The target is a Sel1 repeat family protein from a Hyphomicrobiales bacterium.

Target sequence: MHNLAVGASARDDGKADYALASKWYQEAASYGLADSQFNLGILSEHGLGVPTNLAEAYKWFALAAKNGDQEAAKRRELVKLEARSYRACRGRRGRQGLEG

Starting nanobody, numbered sequentially along the chain: QVQLQESGGGLVQAGGSLRLSCAASGNTFSILLTGWYRQAPGKEREFVASININGRTYYADSVKGRFTISRDNAKNTVYLQMNSLKPEDTAVYYCAVLVMKGDPGYRGRYYWGQGTQVTVSS

Predicted complex (target, then binder):
Amino acid sequence: MHNLAVGASARDDGKADYALASKWYQEAASYGLADSQFNLGILSEHGLGVPTNLAEAYKWFALAAKNGDQEAAKRRELVKLEARSYRACRGRRGRQGLEG
Amino acid sequence: QVQLQESGGGLVQAGGSLRLSCAASGNTFSILLTGWYRQAPGKEREFVASININGRTYYADSVKGRFTISRDNAKNTVYLQMNSLKPEDTAVYYCAVLVMKGDPGYRGRYYWGQGTQVTVSS
Repeated sequence: MHNLAVGASARDDGKADYALASKWYQEAASYGLADSQFNLGILSEHGLGVPTNLAEAYKWFALAAKNGDQEAAKRRELVKLEARSYRACRGRRGRQGLEG
Repeated sequence: QVQLQESGGGLVQAGGSLRLSCAASGNTFSILLTGWYRQAPGKEREFVASININGRTYYADSVKGRFTISRDNAKNTVYLQMNSLKPEDTAVYYCAVLVMKGDPGYRGRYYWGQGTQVTVSS
């Protein structure tokens, strides 16, 4: 793994590059690492370095929960409730947007 | 580690206002997001509002236009200004912060306050 992108995301000036961090977490998540899956859920839920996508966040938290992450199960439920409110507000795509 | 101290709850009549505060101490540099959640008796904890490190704010539909979240970086404090309060806003309000670092293997963590009671009488 290339440590330069991780080093840049760990800078103490608050300018972490979450787009680069997302790439590293996606690689680790493909190997089933629950912590990386949890972190991808966070990035997707809050739009950090990637577009906000509550359906994607739900999927990552569900995967992390399957791999034993109890906090991810709690986040999954919170995001599910948030996604329902979002779909109600957005109308035209809400019923098809969450297929978890 | 991050410690949170909530304040500002209380009893208020419908239509009134309250301002909640969440003061953070410890390693606050790594806080990416501060949020408010609430839990009424017999209900699940629900999202109320959040403000991220870039200053963007998000609100639940039920509070939009009535609640305003803001941050004072000099005091490491996040505020929730609650106007036009309704009996349905009665709940324990929790402050939560998301701490995340980009280090390989660092798992994001949520820290929670102990909650402050808001009671809105009609």

All structures and binding outcomes here are predictions, untested by experiment.

## Round 1

What does L32I/G108A do to the starting binder?

The model finds it far more likely to bind, and it becomes the parent sequence. The start has no reliable placement, but now I32 in CDR1 rests against target I42 and L48, while A108 in CDR3 meets target F38 and hydrogen-bonds through its backbone to target N39. A better hydrophobic fit is plausible, though neither change is tested alone.

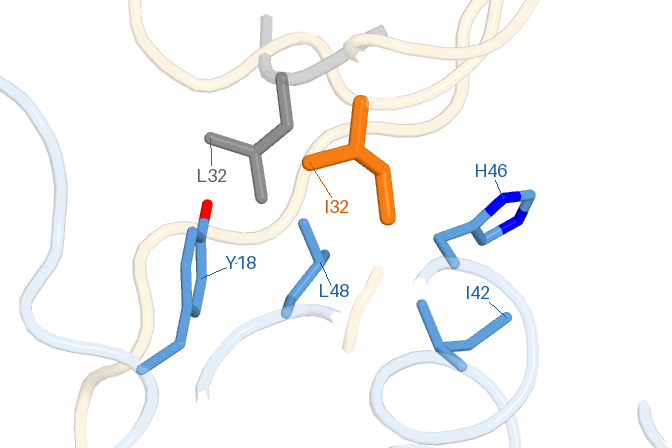
L32I near target Y18, I42, H46 and L48, with the old side chain gray, the new one orange and target residues blue. Each close-up shows one of several predicted models, with close polar atoms joined by dashes; the text counts only contacts that most of the models share.

## Round 2

How does F29I/G102N fare?

Predicted binding becomes less likely, so the parent sequence stays. In CDR1, position 29 trades faint contact with target D13 and G14 for faint contact with A10. In CDR3, N102 grazes several residues but loses glycine's backbone hydrogen bond to target Y25, which may be the cost.

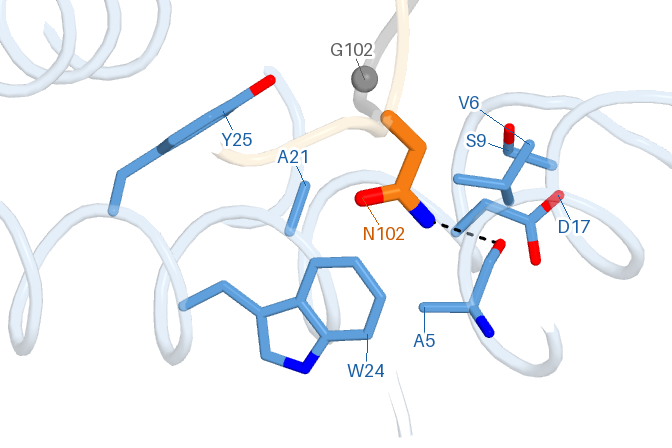
G102N among target V6, S9, D17, A21 and Y25.

## Round 3

What follows from Y58R/K101V?

By the model, this variant is less likely to bind, and it is dropped. In CDR2, R58 replaces tyrosine's packing against target E82 with a salt bridge and hydrogen-bonds to target H46. In CDR3, V101 meets target A5, where lysine skimmed A16. The pose shifts, bringing binder Y106 against target N3 but breaking the hydrogen bonds from binder N52 and N54 to target H46. Those losses may outweigh the gains.

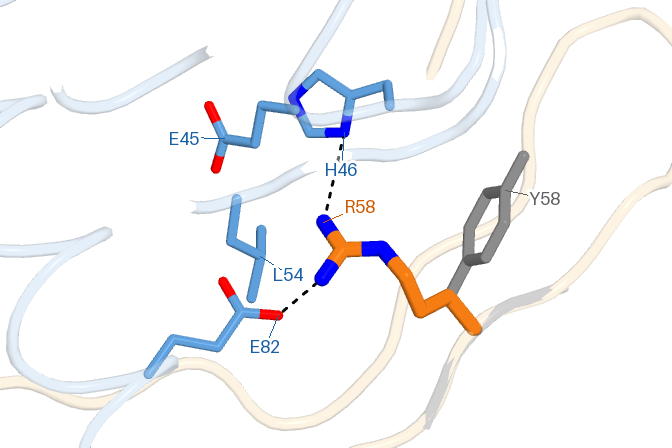
Y58R near target E45, H46 and E82, with the old binder overlaid on the new pose.

## Round 4

What does Y58R do alone?

It too is less likely to bind in the model and is not kept. The salt bridge to target E82 forms, and in a shifted pose binder Y37 reaches target R75 and L78 while binder Y110 meets target I42. However, binder I32, F47 and N52 lose contacts with target L48, L78 and H46, respectively. In this background, the charge pair apparently fails to repay the rearrangement.

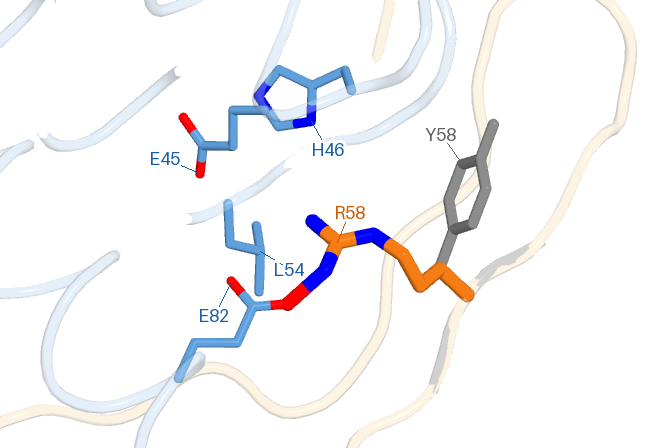
Y58R beside target E45, H46, L54 and E82, with the old binder superimposed on the new pose.

## Round 5

What happens with I32E in CDR1?

The design is more likely to bind, by the model, and becomes the parent sequence. Glutamate gives up target I42, keeps L48, and both lies against and hydrogen-bonds to target Y18. Its carbon stem and polar tip seem suited to a tyrosine beside a hydrophobic patch.

The pose moves too. Binder Y37 gains target R75 and L78, and binder K101 gains a backbone hydrogen bond to target Y25, while binder F47 leaves target L78 and binder N52 leaves target H46.

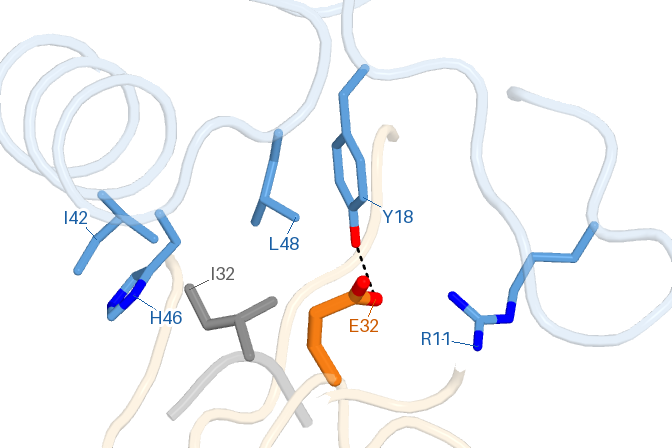
I32E with target Y18, I42, H46 and L48.

## Round 6

How does N52L/Y58R in CDR2 compare?

The model rates it more likely to bind, and both changes carry forward. Neither old residue has a lasting contact in the parent sequence. Now L52 lies against target L48, and R58 forms salt bridges with target E45 and E82 and a hydrogen bond to H46. Binder R56 also bonds to the backbone of target H46 and G47, and binder F47 meets target E82.

Set against round 4, this suggests that arginine's value depends on context, perhaps E32 or L52. Leucine could also supply the gain itself.

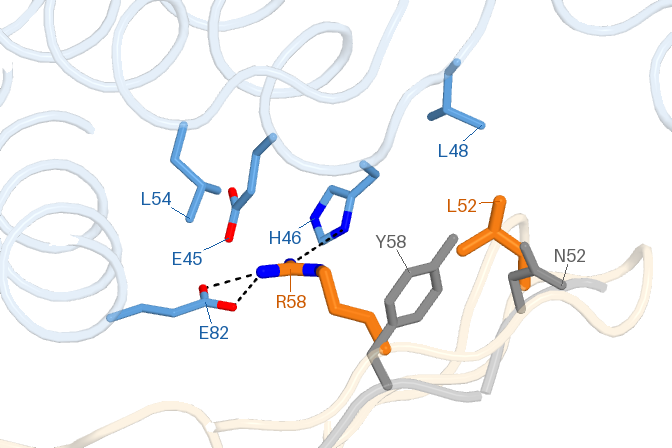
N52L/Y58R near target E45, H46, L48 and E82.

## Round 7

What comes of G102N/Y110I in CDR3?

Binding is far less likely in the model, and the pair is discarded. Binder Y110 lies against target I42 and R75 and hydrogen-bonds to H46 and R75; isoleucine retains only the R75 packing. Position 102 makes just glancing contacts either way, so losing tyrosine's ring and hydroxyl is the likelier cause.

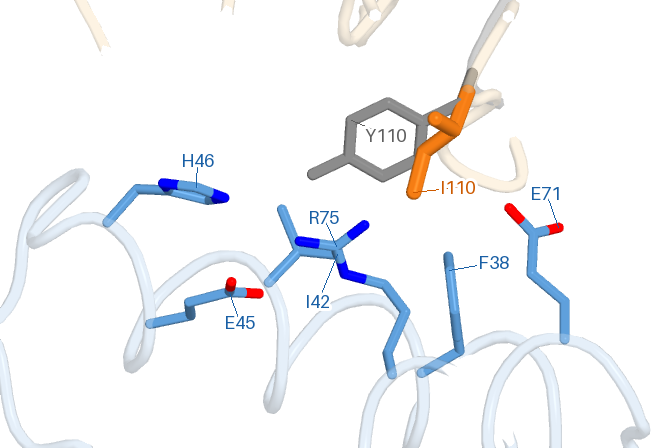
Y110I among target I42, H46 and R75.

## Round 8

Where does R56L/L98F lead?

To a design the model finds far less likely to bind, so the parent sequence stands. In CDR2, leucine cannot replace arginine's hydrogen bonds to the backbone of target H46 and G47. In CDR3, F98 keeps target I42 and adds L48. Binder R58 gains a bond to the backbone of target E45, while binder Y37 loses target L78. The missing hydrogen bonds or the added bulk could be responsible.

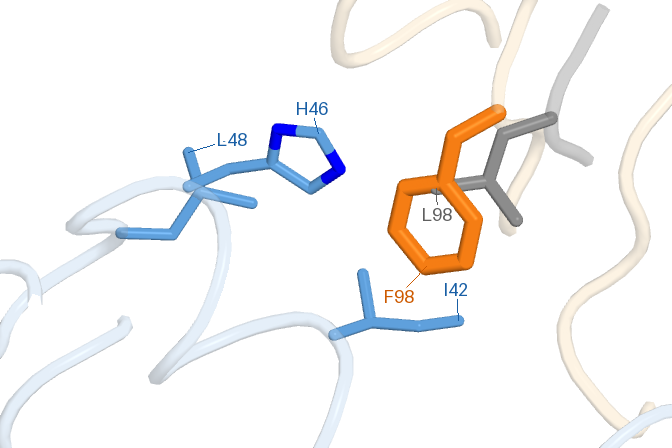
L98F beside target I42, H46 and L48.

## Round 9

What is the effect of D103S/Y110V in CDR3?

The variant is predicted to be less likely to bind and is set aside. S103 preserves the backbone hydrogen bond to target Y25, but V110 only brushes target E71 and R75, losing tyrosine's packing and hydrogen bonds. A new salt bridge from binder R107 to target E71 apparently cannot compensate. As in round 7, a short aliphatic residue seems a poor substitute for Y110.

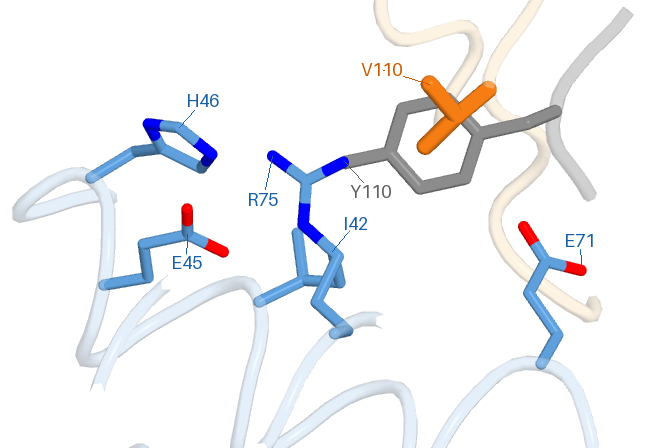
Y110V near target I42, H46, E71 and R75.

## Round 10

How does the binder respond to K101I/A108H in CDR3?

It becomes far less likely to bind, by the model, and neither change stays. I101 loses the backbone hydrogen bond to target Y25. H108 keeps its backbone bond to target N39 but sits against N39 and I42 instead of F38. The pose shifts: binder D61 reaches target C89, while binder E32 and M100 lose their packing with target Y18. Histidine may be too large here, though its effect is not isolated.

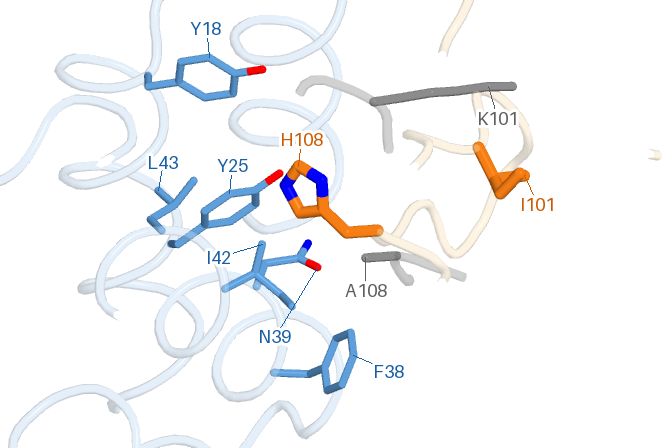
K101I/A108H with target Y18, Y25, F38, N39 and I42.

## Round 11

What about G102L/D103F in CDR3?

The predicted chance of binding is about the same, and the parent sequence is retained. L102 settles against target D17, Y18 and A21, where glycine offers little contact. F103 loses the backbone hydrogen bond to target Y25 and merely grazes it. The gain and loss may cancel.

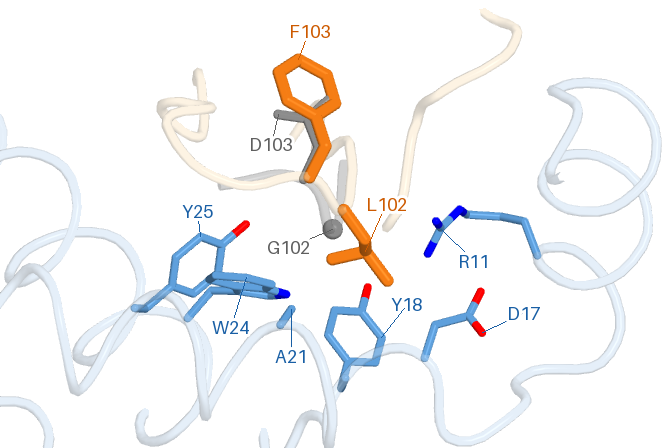
G102L/D103F near target D17, Y18, A21 and Y25.

## Round 12

How does L98H/P104I in CDR3 turn out?

The model judges it far less likely to bind, and it is dropped. Leucine's packing against target I42 gives way to faint histidine contacts, and binder Y110 loses its hydrogen bond to target H46. I104 gains packing with target W24 and A28, as does binder D61 with target C89. A polar ring may suit the hydrophobic patch poorly, or removing proline may loosen the loop.

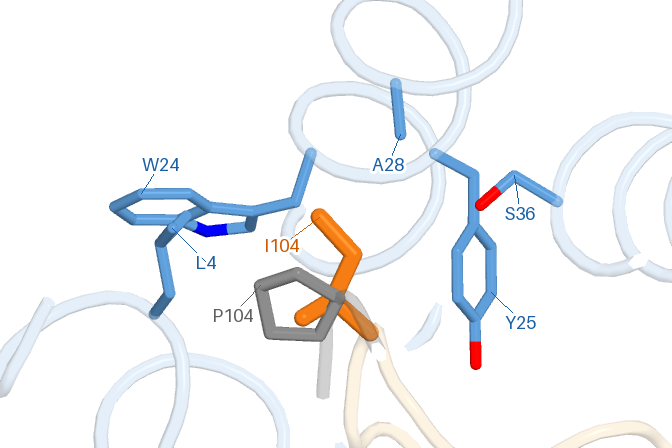
P104I beside target W24, Y25 and A28.

## Round 13

What does L33N/R107A bring?

Predicted binding is far less likely, so the parent sequence remains. There, L33 in CDR1 leans on target H46, while R107 in CDR3 lies along target D35 and F38 and forms salt bridges with D35 and D69. The variant cannot be placed reliably, so its contacts are unknown. Losing those charge pairs is a plausible cause, but L33N may contribute.

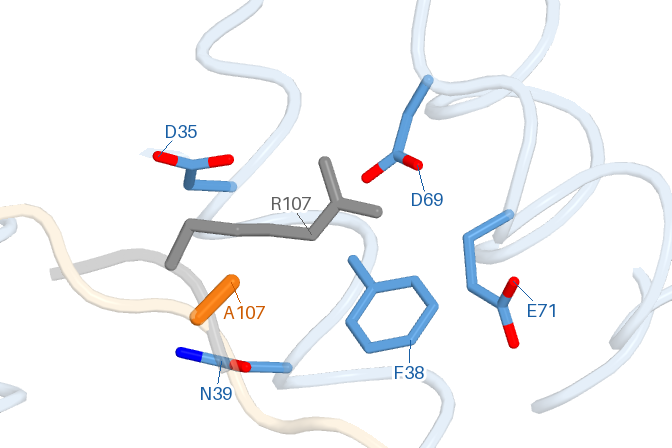
R107A with target D35, F38 and D69.

## Round 14

What results from D103V/Y106D in CDR3?

This design is more likely to bind, by the model, and becomes the parent sequence. Both positions keep their backbone hydrogen bonds, 103 to target Y25 and 106 to target N39. Binder A108 gains target I42, while binder R58 loses its hydrogen bond to target H46. These contacts do not clearly explain the improvement.

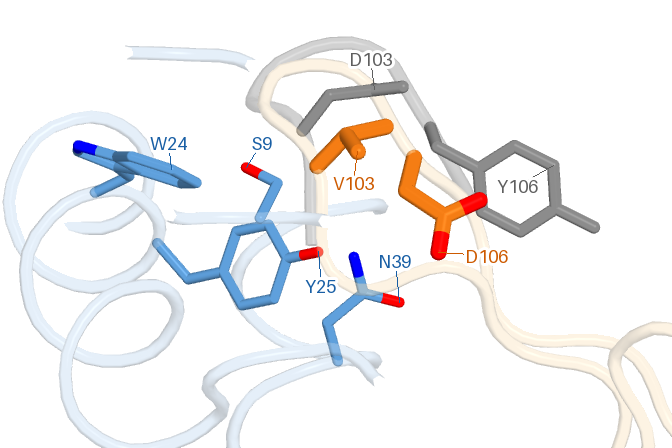
D103V/Y106D near target W24, Y25 and N39.

## Round 15

How does L33S/R58I perform?

The model makes it less likely to bind, and it is not kept. The small S33 scarcely reaches target H46, which leucine rests against, and the uncharged I58 loses the salt bridges to target E45 and E82. Both changes remove contacts, so either could account for the decline.

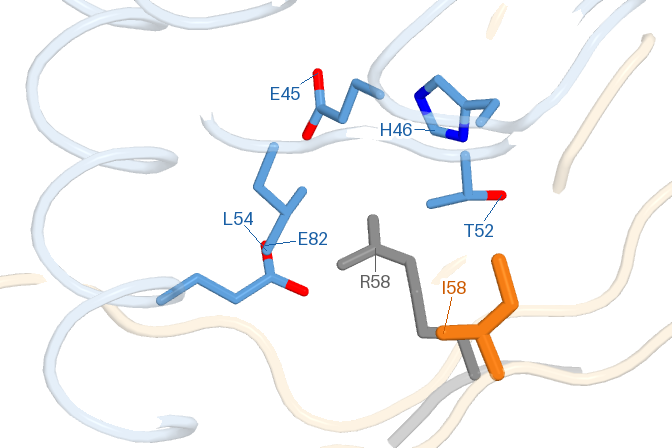
R58I beside target E45, H46 and E82.

## Round 16

What does L33W/R58N do at the same positions?

It leaves the design about as likely to bind in the model, and the parent sequence stays. N58 loses the salt bridges, and binder L52 leaves target L48, but W33 both contacts and hydrogen-bonds to target H46. Binder Y110 adds target F38 and E45, and binder E44 meets target L81. These gains may offset the missing arginine.

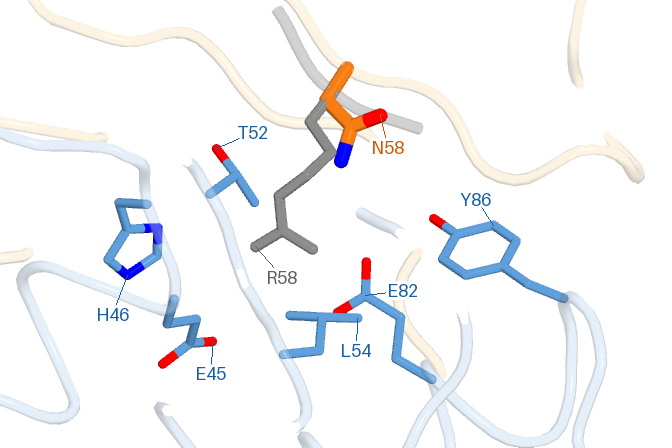
R58N among target E45, H46, E82 and Y86.

## Round 17

What happens with G102F/R107S in CDR3?

Binding is less likely, by the model, and the pair is dropped. F102 spreads over target A16, Y18, A21, L43 and L48, apparently displacing binder M100, which loses target Y18 and L43 and meets I42. S107 hydrogen-bonds to target D35 but lacks arginine's salt bridges and packing. Either loss could matter, even though binder Y110 gains target F38.

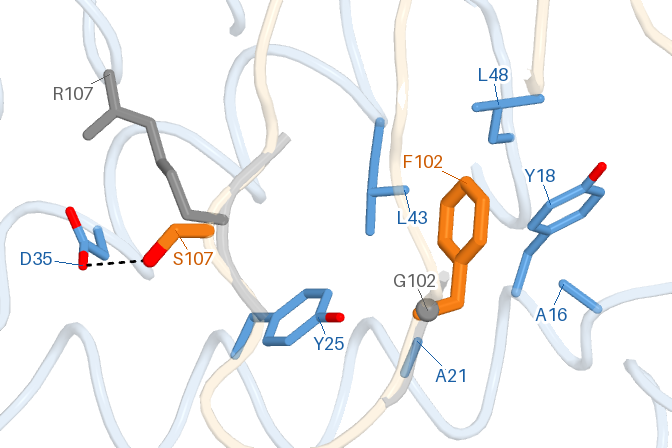
G102F/R107S near target Y18, A21, D35, L43 and L48.

## What the predictions favor

The best design overall comes from round 14 and differs from the start by L32E/N52L/Y58R/D103V/Y106D/G108A.

Final sequence: QVQLQESGGGLVQAGGSLRLSCAASGNTFSIELTGWYRQAPGKEREFVASILINGRTRYADSVKGRFTISRDNAKNTVYLQMNSLKPEDTAVYYCAVLVMKGVPGDRARYYWGQGTQVTVSS

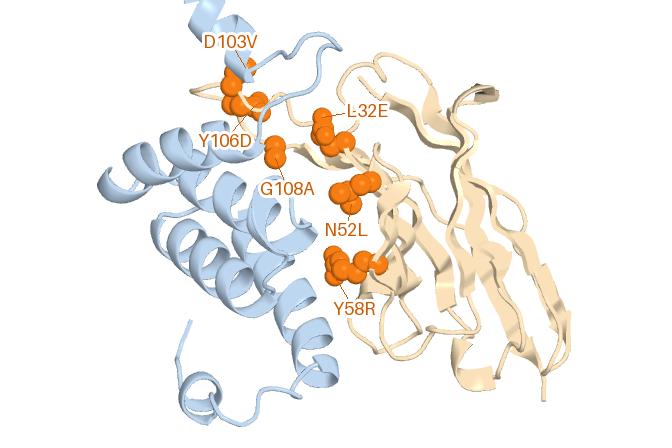
The final complex, with the target pale blue, the binder pale orange and side chains that differ from the start as orange spheres.

In CDR3, the predictions favor a small A108 against target F38 and I42, a hydrophobic L98 beside target I42, and M100 across target Y18, Y25 and L43. They also favor a positive R107 facing target D35 and D69, and Y110 offering a ring and hydroxyl to target I42, H46 and R75. Binder positions 103 and 106 bond through their backbones and allow some side-chain variety.

In CDR1 and CDR2, the favored arrangement has E32 hydrogen-bonding to target Y18, the only gain traced to a single change. It includes a sizeable residue at 33 against target H46, L52 against target L48, and R56 bonding to the target backbone. Binder R58 suits target E45 and E82, though only in some contexts. Framework residues Y37, R45 and F47 extend the interface over target R75, L78 and E82.

The predictions argue against aliphatic replacements for binder Y110, removing the arginines at 56 or 107, rings at 98 or 108, and bulk at 102 that displaces M100. These cautions are inferred from paired changes, but they share a lesson: weigh each new contact against the ones it disturbs.